# Editing a nanobody against a DUF2141 domain-containing protein

The starting design is a 115-residue nanobody set against a DUF2141 domain-containing protein from Alphaproteobacteria. All structures and binding outcomes here are computed, not measured.

Target: MTRSIFYSVLAALAFSAPALADGIALTVEGVRNANGKLLIIVFDDANAFDTLDMTKAVDYAEVPAKQGAVQHEFKALNKGPYAVLALHDENGDQNLNMEGEQLLEGIGASGVPTPEFDTDFAAASVMPGDVSISLYYDK

Starting nanobody: QVQLQESGGGLVQAGGSLRLSCAVSGITFRYRVFYWYRQAPGKQRELVAIITRGGKADYADSAKGRFTISRDNTKNTVYLQMDNLKPEDTAVYYCNARFVFSEYWGQGTQVTVSS

The two are predicted to dock like this:
């Protein structure tokens, strides 16, 4: 009479999970200084992220820079997975600035803990919720 | 001073091979997506190949199976290996680098395929 145990196990696993995510609560850490802005770009498509096709970004924000950490919410992004790219645009040219200098501006992506990354969408993927990105500067 | 400098073009007989190089300086290399485009006389510039930051390649139908795009992050160089060349591959080939809103073009290298 082993079939009654089967129902008890299934009932214990059938939790109704609430929708806990109210979008992405982003923290960008390691911001070197308060110059310019952070550019934050969100993709939900692998080809768009891997080719950086801005016409396919699902969200975008420009947030004033401050030294240390900057926070931003994307309240409408409740589906996922997402890849989030953050750029510290110190001179306001909307570029990873290199005017005769190597990387002077910070870059980071979701899901990647290391300072240097050749990340793709799969590696950068996060679900809605609390997301942290650490900026990397090439000195 | 950003530079995308193409090289490796020239004259080659049909069925031959060439390897184009695009040497990059003055901008970060590893974060950019690179493209090869070509433009034949009297025609619009057309996409040939794409290579992502992570090294994933994609090709126009005219290039599939004959051309291979690659990148070397230690040499800051993008390559286009072109095999089994045809007279219709005759064009100026351009390297292009993109990151988010920024775009840079090389000066181009001529490829001429004789029959």
């Amino acid at each position: 009479m082993t079939r009654s145990i089967f129902y008890s196990v299934l009932a214990a696993l059938a939790f109704s999970a609430p929708a806990l995510a109210d979008g992405i609560a982003l923290t960008v850490e390691g911001v070197r200084n308060a110059n310019g802005k952070l550019l934050i770009i969100v993709f939900d498509d692998a080809n768009a992220f891997d080719t950086l096709d801005m016409t396919k970004a699902v969200d975008y924000a420009e947030v004033p820079a401050k030294q240390g950490a900057v926070q931003h919410e994307f309240k409408a992004l409740n589906k996922g997975p997402y890849a989030v790219l953050a750029l510290h645009d110190e001179n306001g040219d909307q570029n990873l600035n290199m005017e005769g200098e190597q990387l002077l501006e910070g870059i980071g992506a979701s899901g990647v803990p290391t300072p240097e990354f050749d990340t793709d969408f799969a590696a950068a993927s996060v679900m809605p919720g609390d997301v942290s990105i650490s900026l990397y500067y090439d000195k | 001073q950003v530079q995308l400098q193409e090289s490796g073009g020239g004259l080659v007989q049909a069925g031959g091979s060439l390897r184009l190089s695009c040497a990059v300086s003055g901008i970060t290399f590893r974060y950019r997506v690179f493209y090869w485009y070509r433009q034949a006389p009297g025609k619009q510039r057309e996409l040939v190949a794409i290579i992502t930051r992570g090294g994933k390649a994609d090709y126009a139908d005219s290039a599939k199976g004959r051309f291979t795009i690659s990148r070397d992050n230690t040499k800051n160089t993008v390559y286009l290996q072109m095999d089994n060349l045809k007279p219709e591959d005759t064009a100026v080939y351009y390297c292009n680098a993109r990151f988010v809103f920024s775009e840079y073009w090389g000066q181009g290298t001529q490829v001429t395929v004789s029959s």

Numbering runs sequentially along each chain, without an antibody scheme. All three binding loops touch the target. In CDR1, Tyr31 lies against target Leu96, Leu103, Ile107 and Phe117. In CDR2, Arg53 hydrogen-bonds to the backbone of target Phe49 and Thr119. In CDR3, Phe99, Val100 and Phe101 cover a largely hydrophobic surface, while Ser102 and Tyr104 hydrogen-bond to target Asn95.

Each variant is made from the best design so far, called the parent, and compared with it.

## R30M

Per the model, R30M probably lowers affinity. In CDR1, Arg30 only grazes target Tyr136. Methionine settles against target Phe117, but binder Tyr31 loses target Ile107. The new contact may not repay that loss, or the removal of a positive charge near acidic target residues.

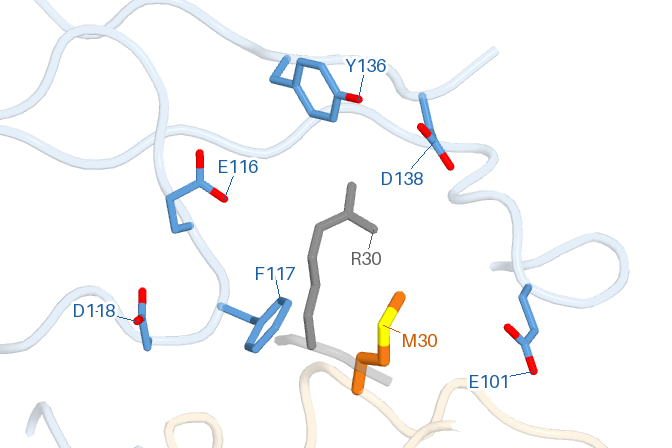
R30M near target Phe117, Asp118 and Tyr136, with the old side chain gray, the new one orange and target residues blue. Throughout, dashed lines are the polar contacts of just the one model drawn; the description keeps to bonds found in a majority of the models.

## V33I+F99V

The V33I+F99V variant is predicted to bind far less tightly than the parent. Val33 in CDR1 rests on target Thr51, and Phe99 spans target Leu52, Leu87, Leu96 and Ile107. The variant has no reliable placement. Valine probably cannot fill the ring's space, though the bulkier Ile33 may contribute.

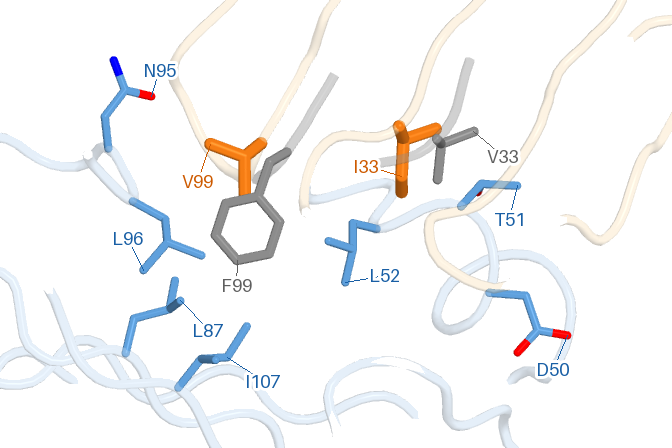
V33I and F99V near target Thr51, Leu52, Leu87, Leu96 and Ile107.

## G26S+Y31T

The model gives G26S+Y31T impaired binding. Gly26 in CDR1 has no lasting target contact, whereas Tyr31 covers the hydrophobic patch around target Leu103 and Ile107. The variant's position is uncertain, but threonine is plausibly too short to reach that patch.

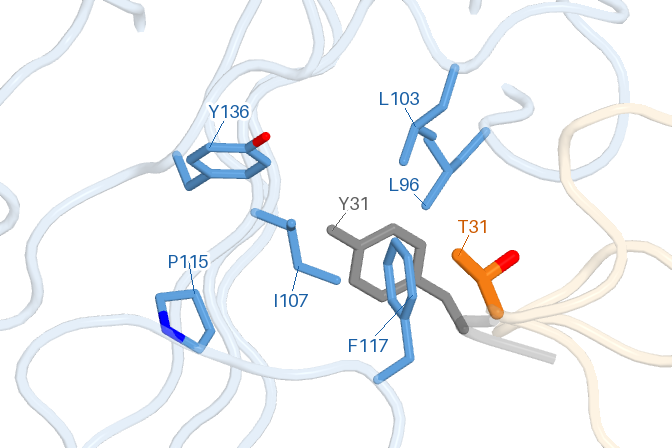
Y31T near target Leu96, Leu103, Ile107 and Phe117.

## R53V+F101T

R53V+F101T appears detrimental to predicted binding. Valine cannot supply Arg53's hydrogen bonds to the target backbone, and threonine offers less surface than Phe101 lays against target Met54, Tyr60 and Gln94. Either loss could matter, and the model finds no dependable pose.

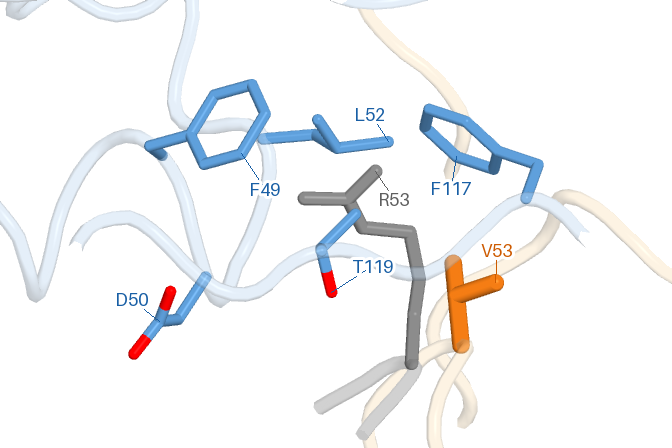
R53V near target Phe49, Leu52 and Thr119.

## T52H+S102Y

Per the model, T52H+S102Y probably lowers affinity sharply. Thr52 in CDR2 sits against target Asp50, and Ser102 hydrogen-bonds to target Asn95. Rings replacing both small residues may crowd the interface, but with no trustworthy pose the cause remains open.

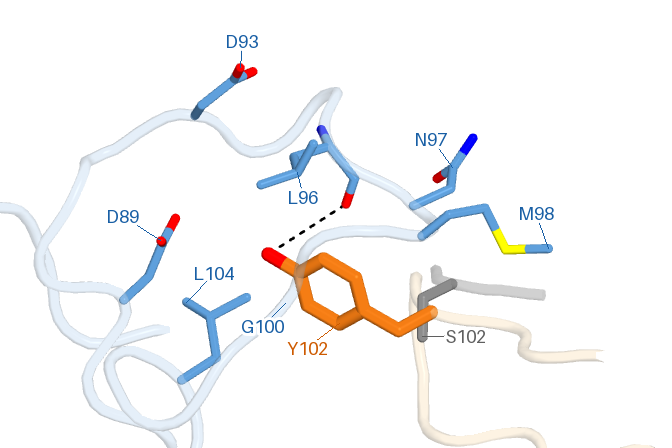
S102Y near target Leu96, Asn97 and Met98.

## T28N+Y35L

The T28N+Y35L variant is predicted to bind more tightly than the parent. In CDR1, Thr28 rests on target Met98, whereas asparagine's amide hydrogen-bonds to target Asp138. Leu35 gives up the tyrosine's faint contact with target Thr51.

Binder Ile50 now meets target Thr51, and binder Arg98 hydrogen-bonds to that residue's backbone and lies against target Leu52. Arg53's bond to target Phe49 and Ser102's packing against target Asn95 disappear. The loops may be settling differently, but neither edit can be credited alone. Both carry forward.

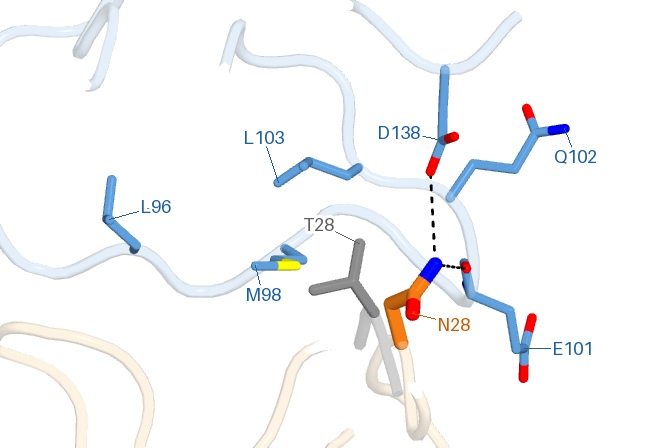
T28N near target Met98 and Asp138.

## R53K+S102Q

Modelled binding is impaired for R53K+S102Q. Lys53 trades arginine's contact with target Leu52 for target Phe117 and bonds to the backbone of target Thr119. Gln102 hydrogen-bonds to target Asn95, where serine only brushed target Leu96. These reasonable-looking contacts do not explain the decline.

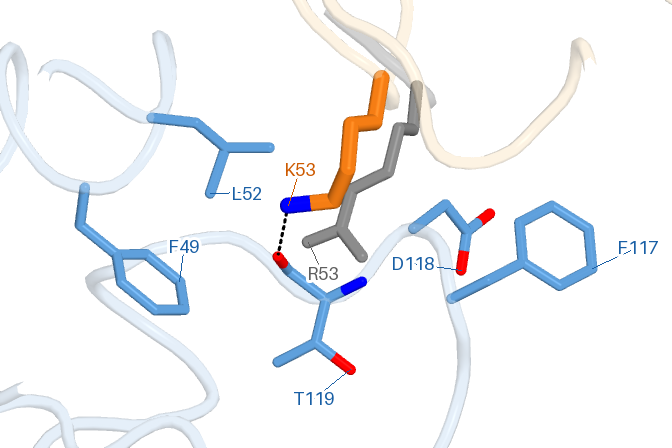
R53K near target Leu52, Phe117 and Thr119.

## Y31R+R53K

Y31R+R53K appears roughly inconsequential for predicted binding. Arg31 exchanges tyrosine's packing on target Leu103 and Ile107 for a salt bridge with target Asp138, and Lys53 moves from target Leu52 to Asp118. Binder Phe99 swaps target Leu87 for Phe117, while binder Phe101 gains target Ile41 and Leu87. Gains and losses may cancel, and the parent stays.

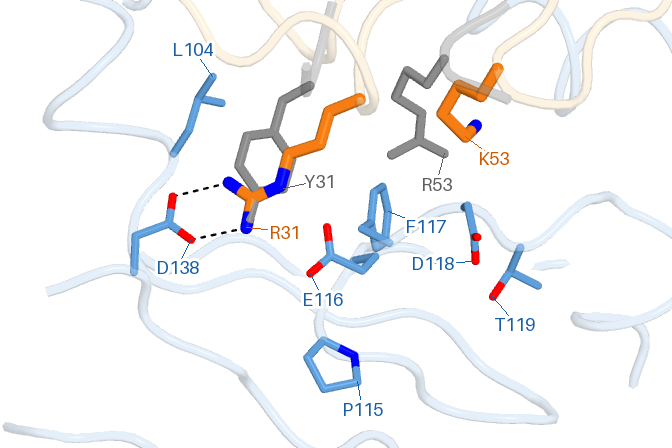
Y31R and R53K near target Phe117, Asp118 and Asp138.

## R32G+I50R

Per the model, R32G+I50R probably weakens binding greatly, and the variant cannot be placed reliably. Arg32 in CDR1 hardly touches target Leu96, but glycine could loosen the loop. Ile50 in CDR2 fits against target Thr51, where a long, charged arginine may lack room.

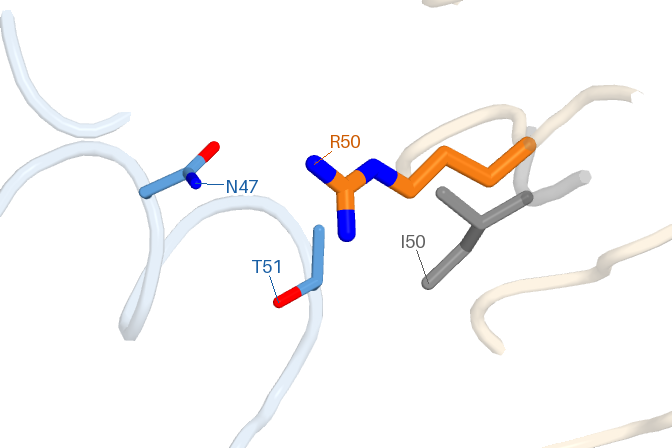
I50R near target Asn47 and Thr51.

## R32S+R53K

The R32S+R53K variant is expected to bind less tightly than the parent. Ser32 loses the faint contact with target Leu96, and Lys53 leaves target Leu52 for Phe117. Binder Tyr31 gains a backbone bond to target Pro115, and Phe101 reaches target Ile41. However, binder Phe99 loses target Leu87 and Ile107, which may outweigh those gains.

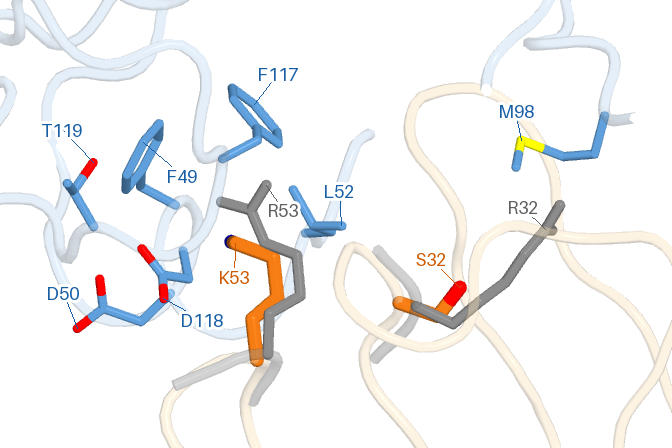
R32S and R53K near target Leu52, Met98 and Phe117.

## R30G+Y104M

For R30G+Y104M, the model reports impaired binding. Arg30 lies against target Phe117 in this parent, and glycine keeps only a trace of that contact. Met104 reaches target Gly100, where tyrosine skimmed target Asn95 and Asn97. As with R30M, losing the arginine may be costly, though here it is not isolated.

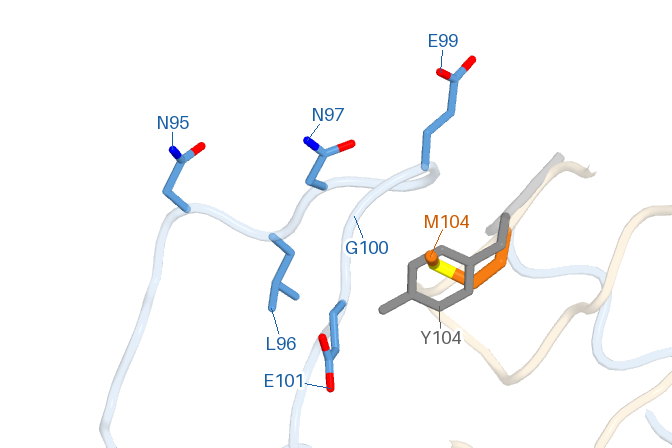
Y104M near target Asn95, Asn97 and Gly100.

## V100P

V100P appears beneficial to predicted binding. In CDR3, Val100 touches target Ile41 and Met54. Proline keeps target Met54 and adds target Leu52 and Leu87, while binder Phe101 takes over target Ile41. The compact, nonpolar ring seems to suit this hydrophobic hollow and may also stiffen the loop. This variant becomes the parent.

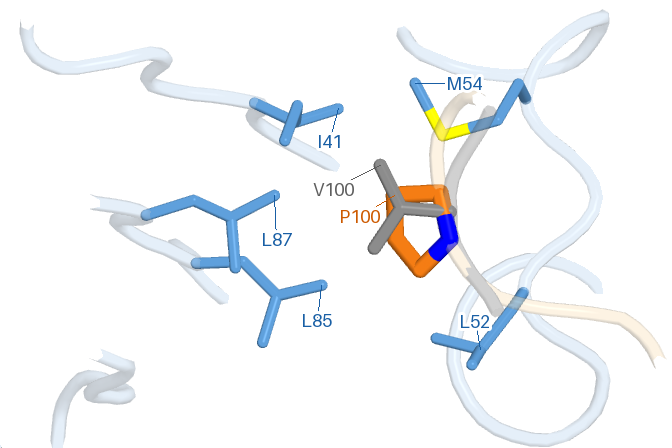
V100P near target Ile41, Leu52, Met54 and Leu87.

## V33I+R98E

Per the model, V33I+R98E probably lowers affinity severely, leaving no credible pose. Val33 fits against target Thr51 and Leu52, and Arg98 in CDR3 bonds to the backbone of target Thr51. Glutamate cannot donate that hydrogen bond and brings negative charge near target Asp53. Yet V33I has now featured in two large losses, so it remains a suspect.

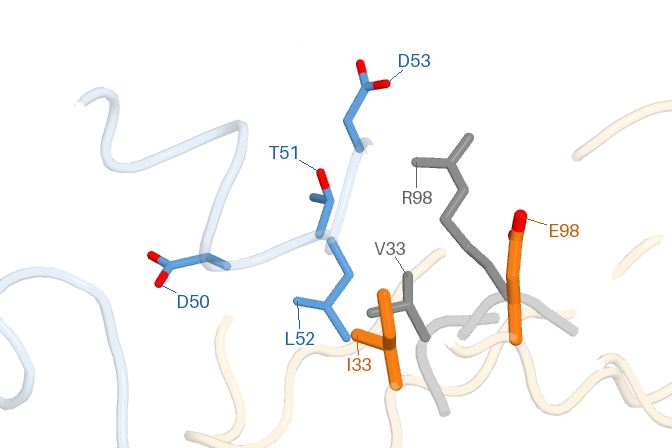
V33I and R98E near target Thr51, Leu52 and Asp53.

## G26M+P100F

The G26M+P100F variant is predicted to bind much less tightly than the parent. Met26 loses glycine's slight contact with target Gly100. Phe100 reaches the target's strand residues Ile41, Leu85 and Leu87 but gives up proline's contacts with target Leu52 and Met54. Binder Phe101 loses target Leu39 and Ile41, and Arg53 loses its bond to target Thr119. The larger ring may displace its neighbors, although G26M could share the blame.

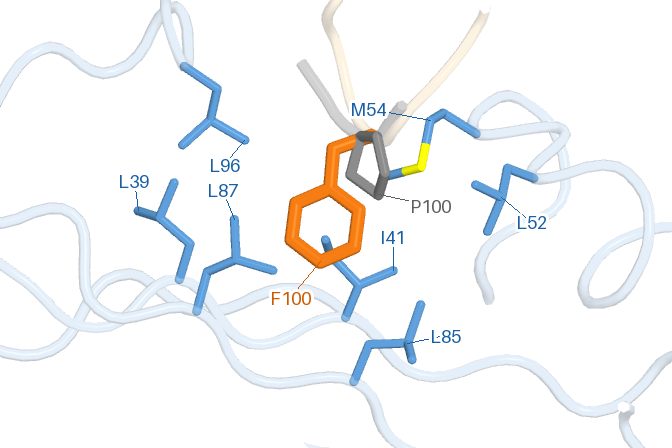
P100F near target Ile41, Leu52, Met54, Leu85 and Leu87.

## Y31R+G54K

Modelled binding improves with Y31R+G54K. In this parent, Tyr31 rests on target Phe117. Arginine keeps that contact, extends along target Leu103, Ile107 and Glu116, bonds to the backbone of target Pro115 and forms a salt bridge with target Asp138. Its long stem and charged tip seem suited to a hydrophobic patch with an acidic rim.

In CDR2, Lys54 reaches target Thr119 and Asp120, where glycine made no steady contact. Binder Arg53 gains target Asp118 and a backbone bond to target Phe117, which binder Phe99 now also touches. Both edits carry forward, their separate shares unknown.

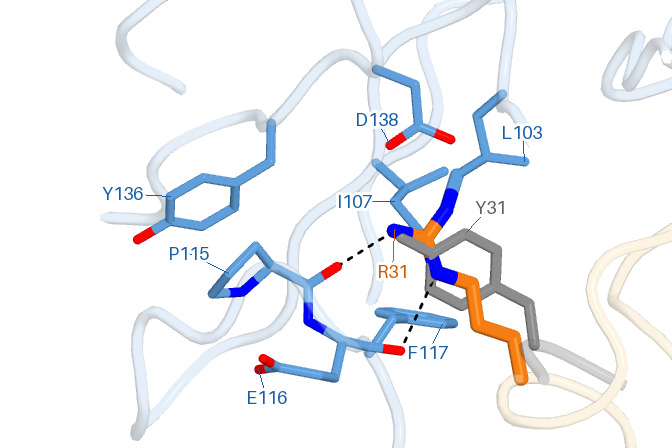
Y31R near target Leu103, Ile107, Pro115, Phe117 and Asp138.

## R53K

On its own, R53K appears detrimental to predicted binding. Arg53 bonds to the backbone of target Phe49, Phe117 and Thr119 and lies against target Leu52 and Asp118. Lysine merely grazes target Thr119. Binder Lys54 gains a salt bridge with target Asp120, but Arg31 loses its bond to target Pro115. The charge is unchanged, so arginine's broad, hydrogen-bonding guanidinium group is probably what counts. In the earlier Y31R+R53K variant, Arg31 may have offset this cost.

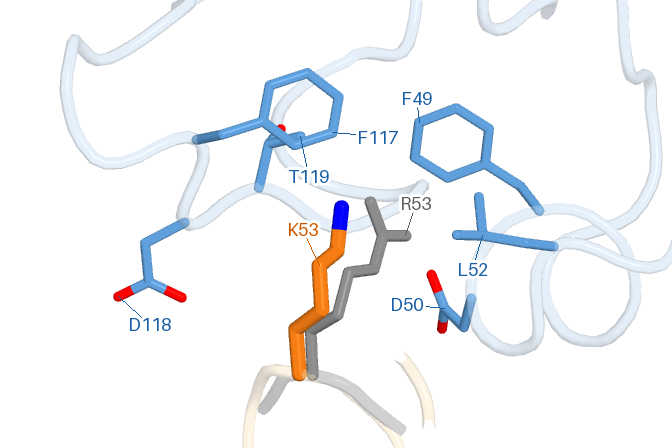
R53K near target Phe49, Phe117, Asp118 and Thr119.

## S102Q

Per the model, S102Q probably leaves affinity about unchanged. Serine brushes target Asn95, while glutamine hydrogen-bonds to the backbone of target Leu96. The new bond may do little more than replace one to water. This also suggests that lysine caused the decline in R53K+S102Q, albeit in a different parent. Ser102 stays.

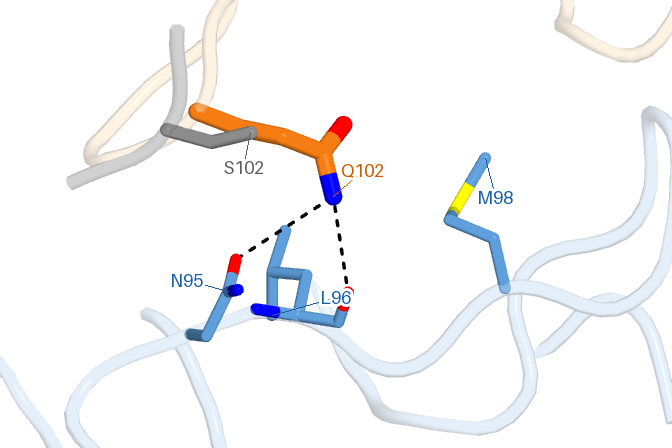
S102Q near target Asn95, Leu96 and Met98.

## I27A+R98G

The I27A+R98G variant is expected to bind far less tightly than the parent, and its placement is unreliable. Ile27 in CDR1 scarcely meets target Gly100, though it may support its own loop. Glycine removes the Arg98 side chain that engages target Thr51 and Leu52. Together with the R98E variant, this points to Arg98, without isolating it.

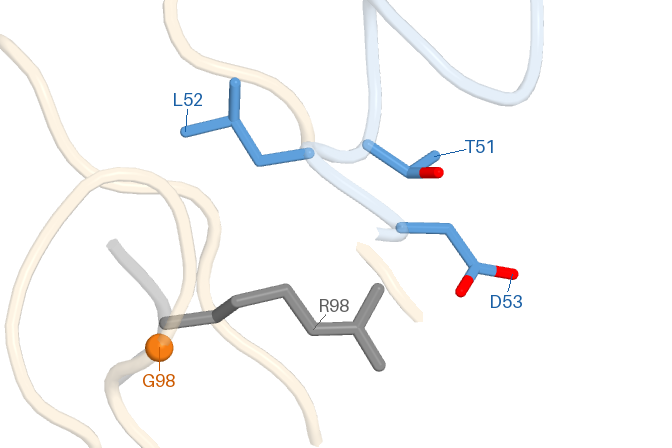
R98G near target Thr51, Leu52 and Asp53, with the variant laid onto the parent's pose.

## The final design

The best design carries T28N+Y31R+Y35L+G54K+V100P. It is predicted to bind far better than the start, with a confidently modelled interface.

Final nanobody: QVQLQESGGGLVQAGGSLRLSCAVSGINFRRRVFLWYRQAPGKQRELVAIITRKGKADYADSAKGRFTISRDNTKNTVYLQMDNLKPEDTAVYYCNARFPFSEYWGQGTQVTVSS

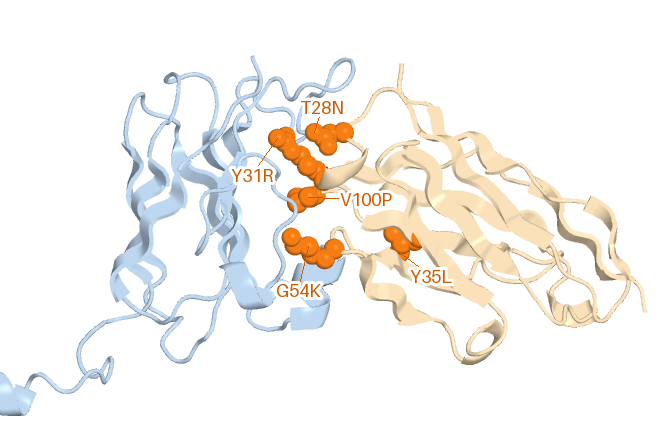
The whole final complex, with the target pale blue, the binder pale orange and side chains that differ from the start as orange spheres.

## What this target wants from a binder

The predictions favor a hydrophobic center supplied by CDR3. Binder Phe99 covers target Leu96, Ile107 and Phe117, a compact Pro100 fits against target Leu52, Met54 and Leu87, and Phe101 spreads across target Leu39, Ile41 and Tyr60. Beside them, modestly sized Val33, Ile50 and Thr52 meet the target's Asp50 to Leu52 stretch.

Around that center, they favor long, positively charged side chains. Binder Arg30 pairs with target Asp118, Arg31 pairs with target Asp138, and Lys54 lies by target Asp120. Binder Arg53 and Arg98 hydrogen-bond to the target backbone, and at position 53 lysine is a poorer substitute.

The predictions argue against replacing binder Arg30, Arg53 or Arg98, shortening positions 31, 99 or 101, and adding bulk at 33, 50, 52 or 100. Position 102 tolerates glutamine, while tyrosine is suspect. Most of these cautions come from paired edits, so the firmest lessons are those from single edits: arginine at 30 and 53, and proline at 100.